Researcher: Which surface does the binder cover? The target is an NTF2 fold immunity protein domain-containing protein from Paenibacillus.

Target sequence: MLRNNKEKRDLERAAAQIFIDIYNNNHDPKLRLLYQRERPDAVVQVQDATLRPIGIEITHLFYDSEEAKMLLGRSKASSHSMELIELLVKELNNRIQVKEAKISTYSSEYPIALLIRNASPAFGMSEILREKHLIYKPQGKFTHVWFLSRDGSSEWLLKDLNGL

Starting binder, a 74-residue minibinder: MTEEELIRYLIAVFIRYFTIRFQRMVRSSLEKSGRDTLSDEELEKLFEESFDETLLDVEVLAHEIREEEEEEKQ

Modeller: The binder's two helices lie across target loops bearing F62, A119 to A122 and R150 to S154, strand residues H60 and R117, and helical residues including L11. Every structure and binding effect here is a model's prediction, untested by any assay.

Researcher: For the first trial, give me a call on K32R/E59I: keep, cut or indifferent?

Modeller: Indifferent; predicted binding is flat. Binder position 32 only grazes target S153 with either side chain, and isoleucine rests on target L11 as glutamate did. The starting design stays.

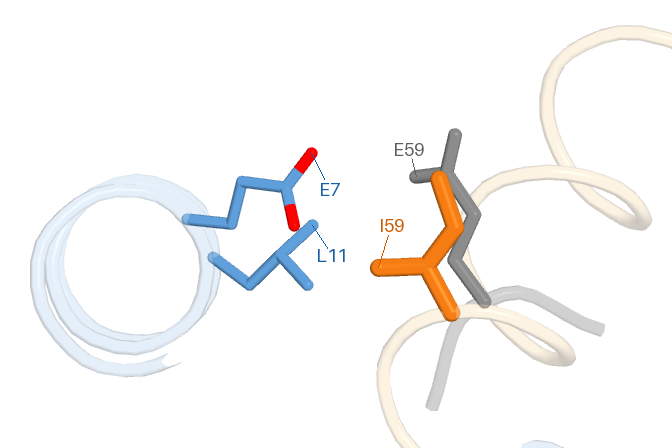
E59I beside target E7 and L11, with the old side chain gray, the new one orange and target residues blue. Here and below, any dashes link polar atoms that lie close in one sampled model; only those that persist from model to model count as bonds in the text.

Researcher: Does E5Q/I20L improve the predicted affinity?

Modeller: No, it is steady. Binder position 5 has no lasting target contact either way, and leucine, an isomer of isoleucine, takes over the packing on target P121.

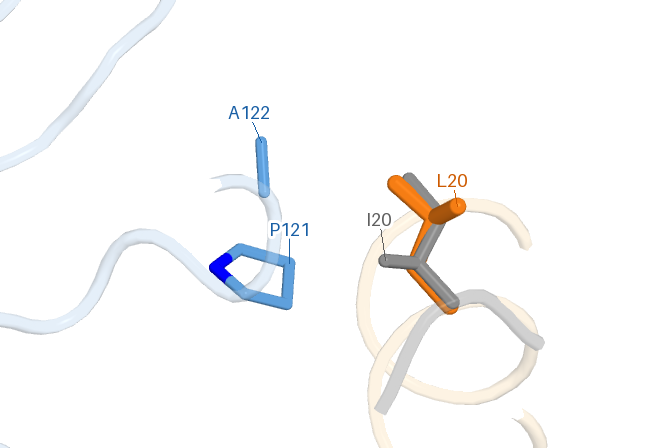
I20L with target P121 and A122.

Researcher: Does I20L/I65D reduce the binder's modelled hold?

Modeller: No, the hold is essentially unaffected. Leucine again meets target P121. Binder position 65 stays clear of the target, which may be why a charge is tolerated there.

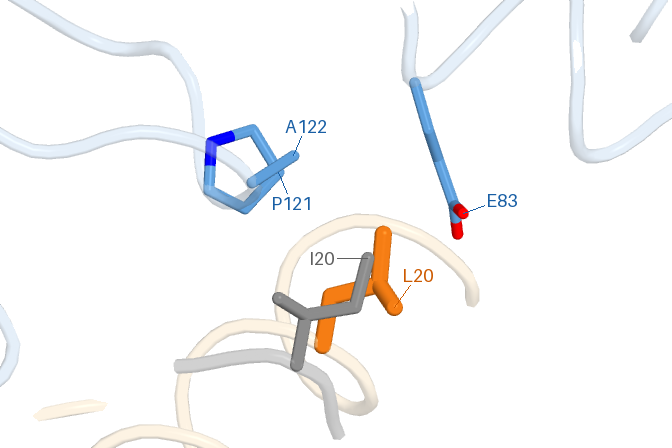
I20L with target E83, P121 and A122.

Researcher: Keep, cut or indifferent on K32D/E53H?

Modeller: Cut; predicted binding worsens. Binder E53, on the second helix, formed salt bridges with target R117 and R150 and packed on W156. Histidine, usually uncharged, packs on and hydrogen-bonds to R150 but makes neither bridge. That is the likelier cost, though binder position 32 also loses its faint touch on target S153.

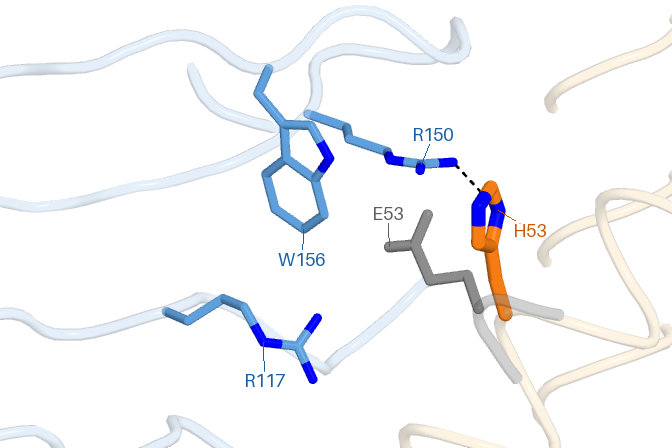
E53H with target R117, R150 and W156.

Researcher: Is Y17E/D57E expected to raise affinity?

Modeller: No, predicted affinity drops sharply, and the binder can no longer be placed reliably. Its Y17 covered target F62 and P121, while its D57 paired with target R117. A charge against those nonpolar rings is plausibly costly, but the longer acid at 57 may share the blame.

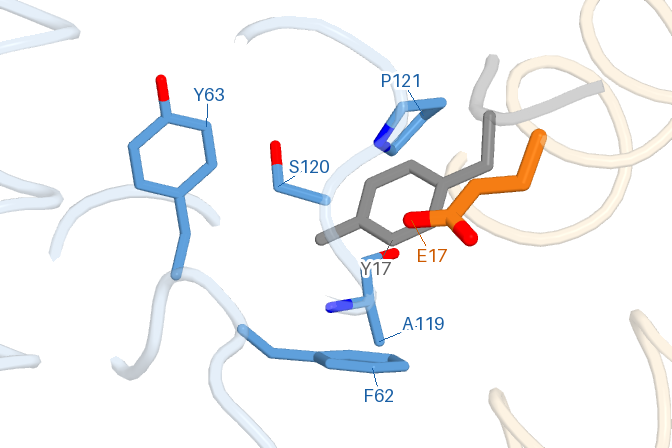
Y17E with target F62, A119 and P121.

Researcher: Does R21Q/E68N loosen the predicted hold?

Modeller: No, it stays about the same. Glutamine still packs on target P121 but drops arginine's hydrogen bond to the target A119 backbone. Asparagine gives up a salt bridge with target K69. Both links appear dispensable.

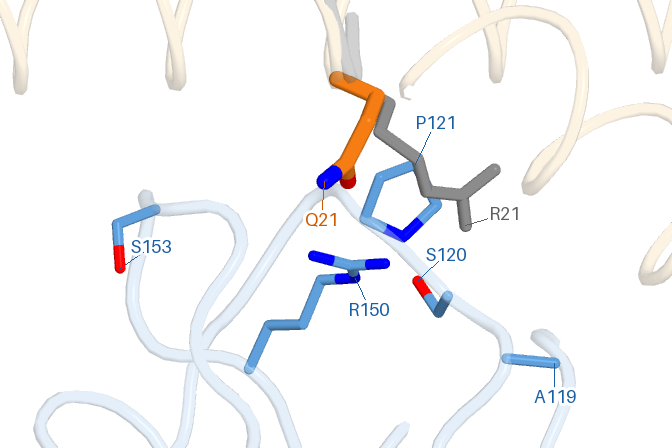
R21Q with target A119, P121 and R150.

Researcher: What is the call on D57Q/L61D?

Modeller: Cut; predicted binding is far worse, with no trustworthy docking position. Glutamine lacks the charge that paired with target R117, and aspartate replaces a leucine lying on target F62. Burying an acid there would be unfavorable, though the two effects cannot be separated.

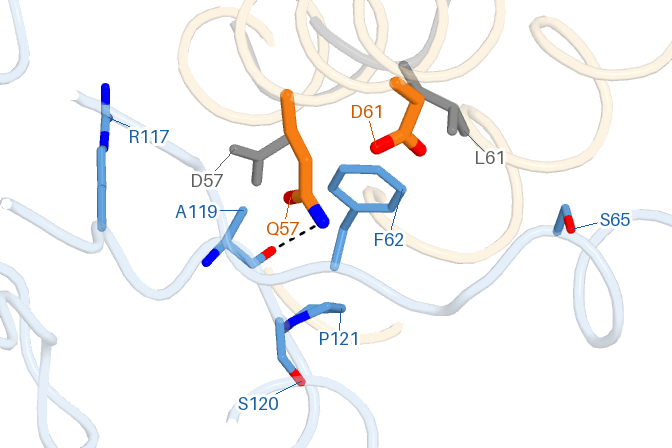
D57Q/L61D with target F62, R117 and A119.

Researcher: Does D57S/E64S improve modelled affinity?

Modeller: No, it drops. Binder S57 hydrogen-bonds to the target A119 backbone but loses the R117 salt bridge, and binder S64 loses the bridge to target R95. Binder E67 also parts from target K8. The combined loss may be more than small serines can repay.

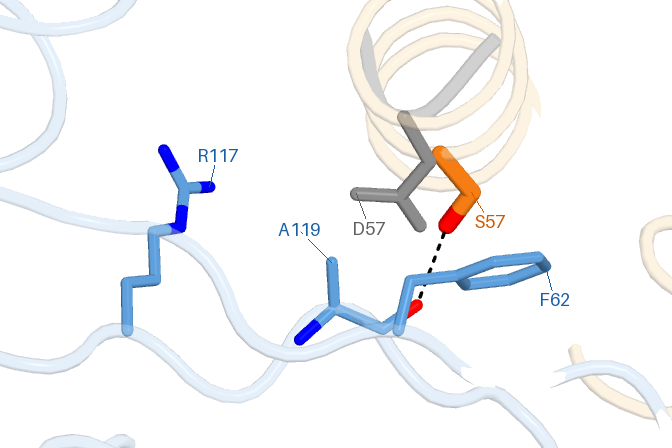
D57S with target F62, R117 and A119.

Researcher: Does Y9D/E49M weaken the expected hold?

Modeller: No, it is largely unaffected. Binder position 9 moves from target A68 to L71 and L72, suggesting an adaptable edge. Position 49 only skims the target's R150 to S154 loop with either residue.

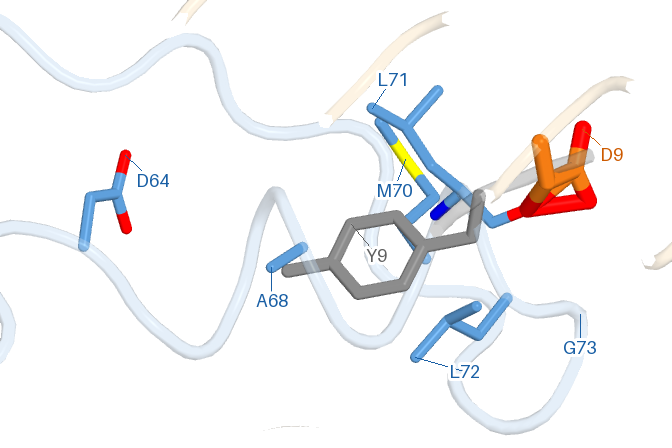
Y9D with target A68, L71 and L72.

Researcher: And D57I alone: keep, cut or indifferent?

Modeller: Indifferent; predicted binding is flat. Isoleucine gives up the salt bridge to target R117 but still packs on A119. That bridge is therefore not essential, perhaps because a nonpolar side chain suits this spot about as well.

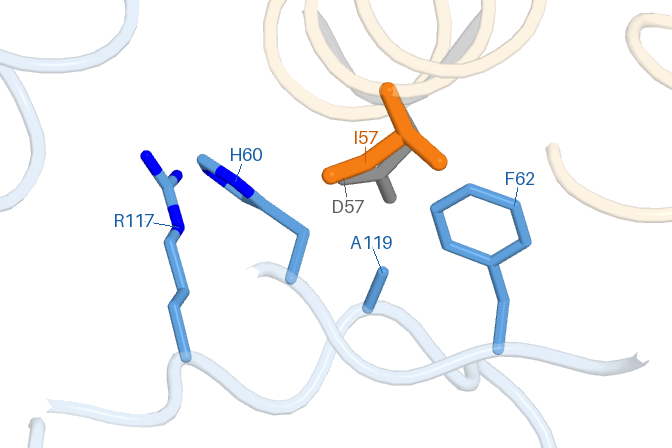
D57I with target F62, R117 and A119.

Researcher: Does R21I/D57L increase predicted affinity?

Modeller: No, it drops, and the binder shifts on the target. Binder I21 stays on target P121 without the hydrogen bond to A119, while binder L57 loses the R117 bridge and reaches both A119 and P121. Each link was expendable earlier, so losing both, or the fit of these particular side chains, may be responsible.

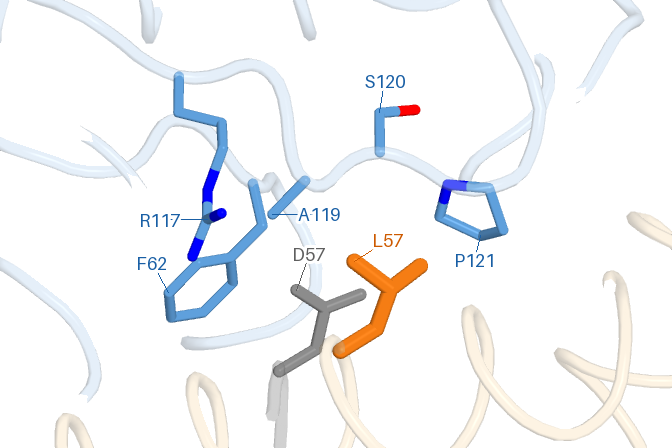
D57L with target R117, A119 and P121.

Researcher: Does M25Y reduce the modelled hold?

Modeller: No, the hold becomes firmer. Methionine, on the binder's first helix, lay against target R150, S153 and S154. Tyrosine packs on G152, S153 and S154 and hydrogen-bonds to R150. Its broad ring probably covers this loop better. This becomes the best design so far.

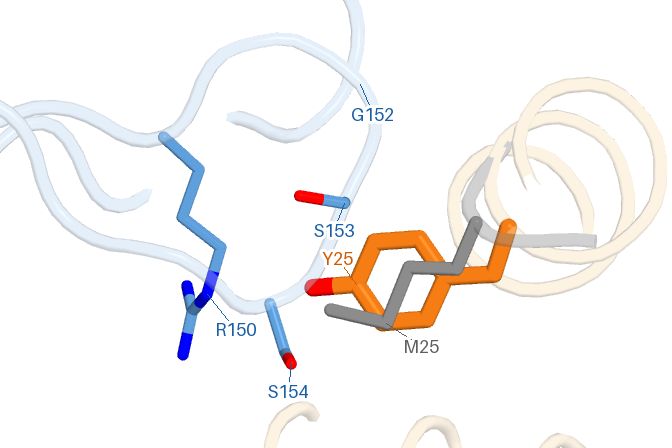
M25Y with target R150, G152, S153 and S154.

Researcher: Your call on L56Y/E59K?

Modeller: Keep; predicted binding improves greatly. In the best design so far, both binder residues merely brushed target L11. Tyrosine now packs on target L11, H60 and R117, hydrogen-bonding to H60 and the L11 backbone. Lysine lies along target L11 and E7 and forms a salt bridge with E7. Filling space and matching charge could both help, so neither gets sole credit. Both carry forward with M25Y.

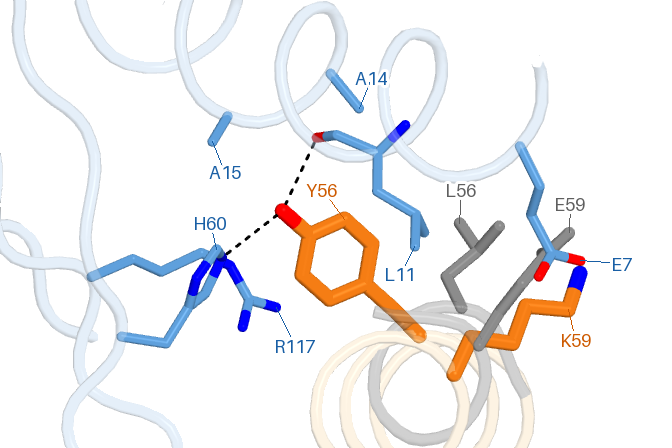
L56Y/E59K with target E7, L11, H60 and R117.

Researcher: Does R21K/K59P improve the expected affinity?

Modeller: No, it drops. Binder K21 loses the hydrogen bond to target A119 and sits near the like charge of target R150. Proline forfeits the salt bridge to target E7, hardly reaches L11, and could distort the binder's helix. Either change may contribute.

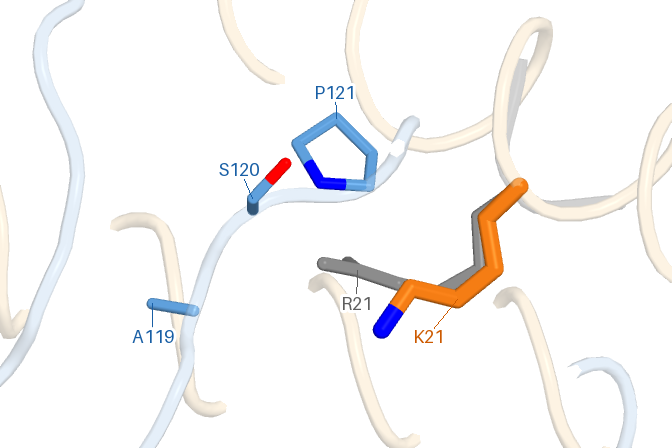
R21K with target A119, S120 and P121.

Researcher: Does Y25F/K59R weaken the predicted hold?

Modeller: No, it is about the same. Arginine preserves the packing and the bridge to target E7. Phenylalanine covers target R150, S153 and S154, although binder S28 and S29 lose hydrogen bonds to S153. The tyrosine's hydroxyl seems optional.

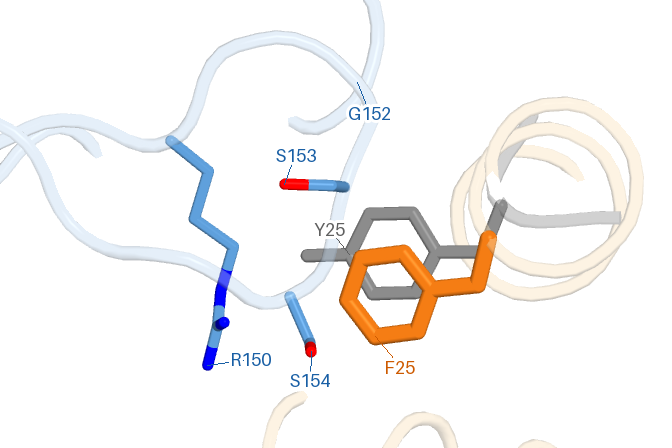
Y25F with target R150, G152, S153 and S154.

Researcher: Keep, cut or indifferent on Y9F/Y25F?

Modeller: Indifferent; modelled binding is flat. Binder position 9 trades a hydrogen bond to target D64 and packing on K69 and L72 for contact with A68. Binder F25 covers the same loop as before, again suggesting that the ring is what counts.

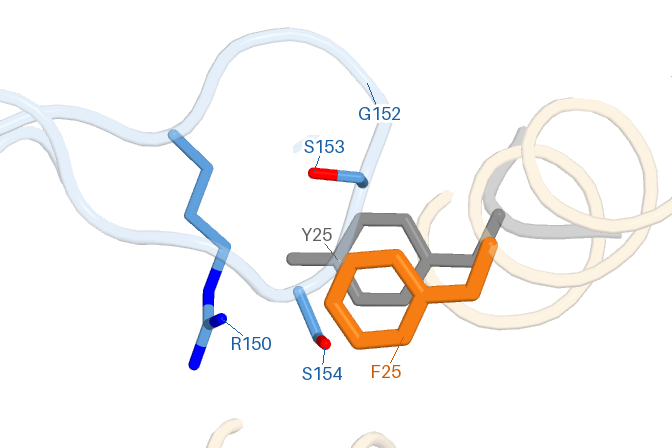
Y25F beside the target loop of R150, G152, S153 and S154.

Researcher: Does D57I/L61I raise predicted affinity?

Modeller: Yes, it improves. Binder I57 keeps the packing on target F62 and A119 without the R117 bridge, and binder I61 stays on F62. Elsewhere, binder E49 gains a bridge to target R150. D57I alone was neutral in the starting design, so L61I or the earlier changes may matter; the contacts don't settle it. This is now the best design so far.

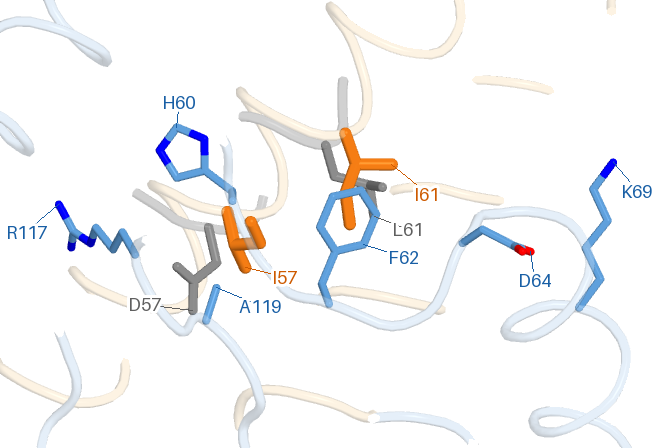
D57I/L61I with target F62, R117 and A119.

Researcher: Does R24E/R66H reduce the expected hold?

Modeller: No, it barely moves. Binder R24 packed on target A122, hydrogen-bonded to its backbone and paired with E127. Glutamate loses all that and faces a like charge, while binder H66 largely withdraws from target L2. The contacts don't explain this tolerance.

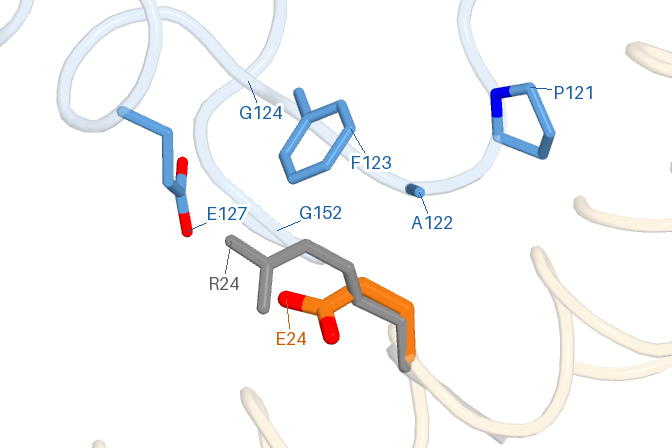
R24E with target A122 and E127.

Researcher: What is the call on Y9F/S28G?

Modeller: Indifferent; predicted binding is flat, though the binder shifts. Glycine gives up serine's packing on target G152 and hydrogen bonds to S153. Phenylalanine leaves target K69 but spreads over Y63, A68, L71 and L72, possibly compensating. Neither change is kept.

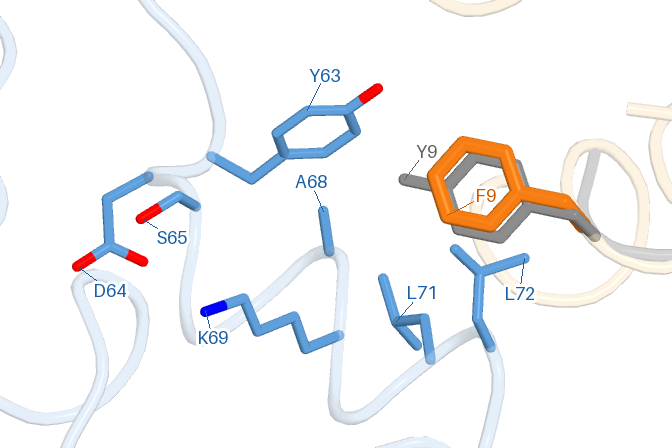
Y9F with target Y63, A68, L71 and L72.

Researcher: Which design is best overall?

Modeller: The one carrying M25Y/L56Y/D57I/E59K/L61I. It is predicted to bind far better than the start, with a confidently modelled interface.

Final sequence: MTEEELIRYLIAVFIRYFTIRFQRYVRSSLEKSGRDTLSDEELEKLFEESFDETLYIVKVIAHEIREEEEEEKQ

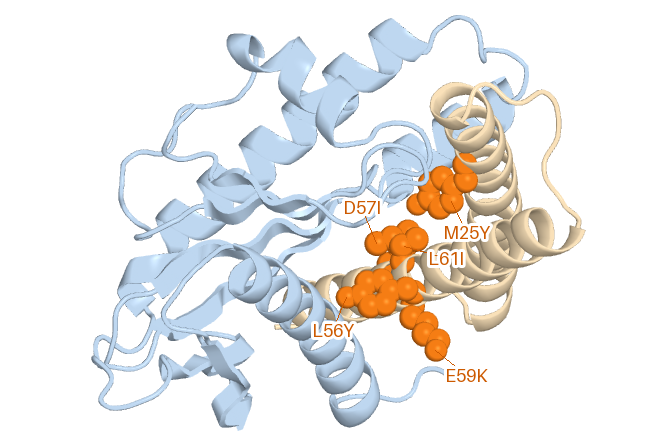
The whole final complex, with the target pale blue, the binder pale orange and side chains that differ from the start as orange spheres.

Researcher: What does this target want from a binder?

Modeller: The predictions favor an aromatic ring at binder position 25, against the target loop from R150 to S154. They favor tyrosine at 56, reaching target L11, H60 and R117, together with lysine or arginine at 59 near target E7. Isoleucines at binder 57 and 61 suit the patch around target F62 and A119, while Y17 and isoleucine or leucine at 20 cover target P121. Binder acids at 53 and 64, facing target R150 and R95, look worth retaining.

The predictions discourage acids at binder 17 and 61, proline at 59, and stripping several polar links from the center at once, although each warning rests on paired changes. Binder positions 5, 9, 24, 28, 65, 66 and 68 appear more forgiving.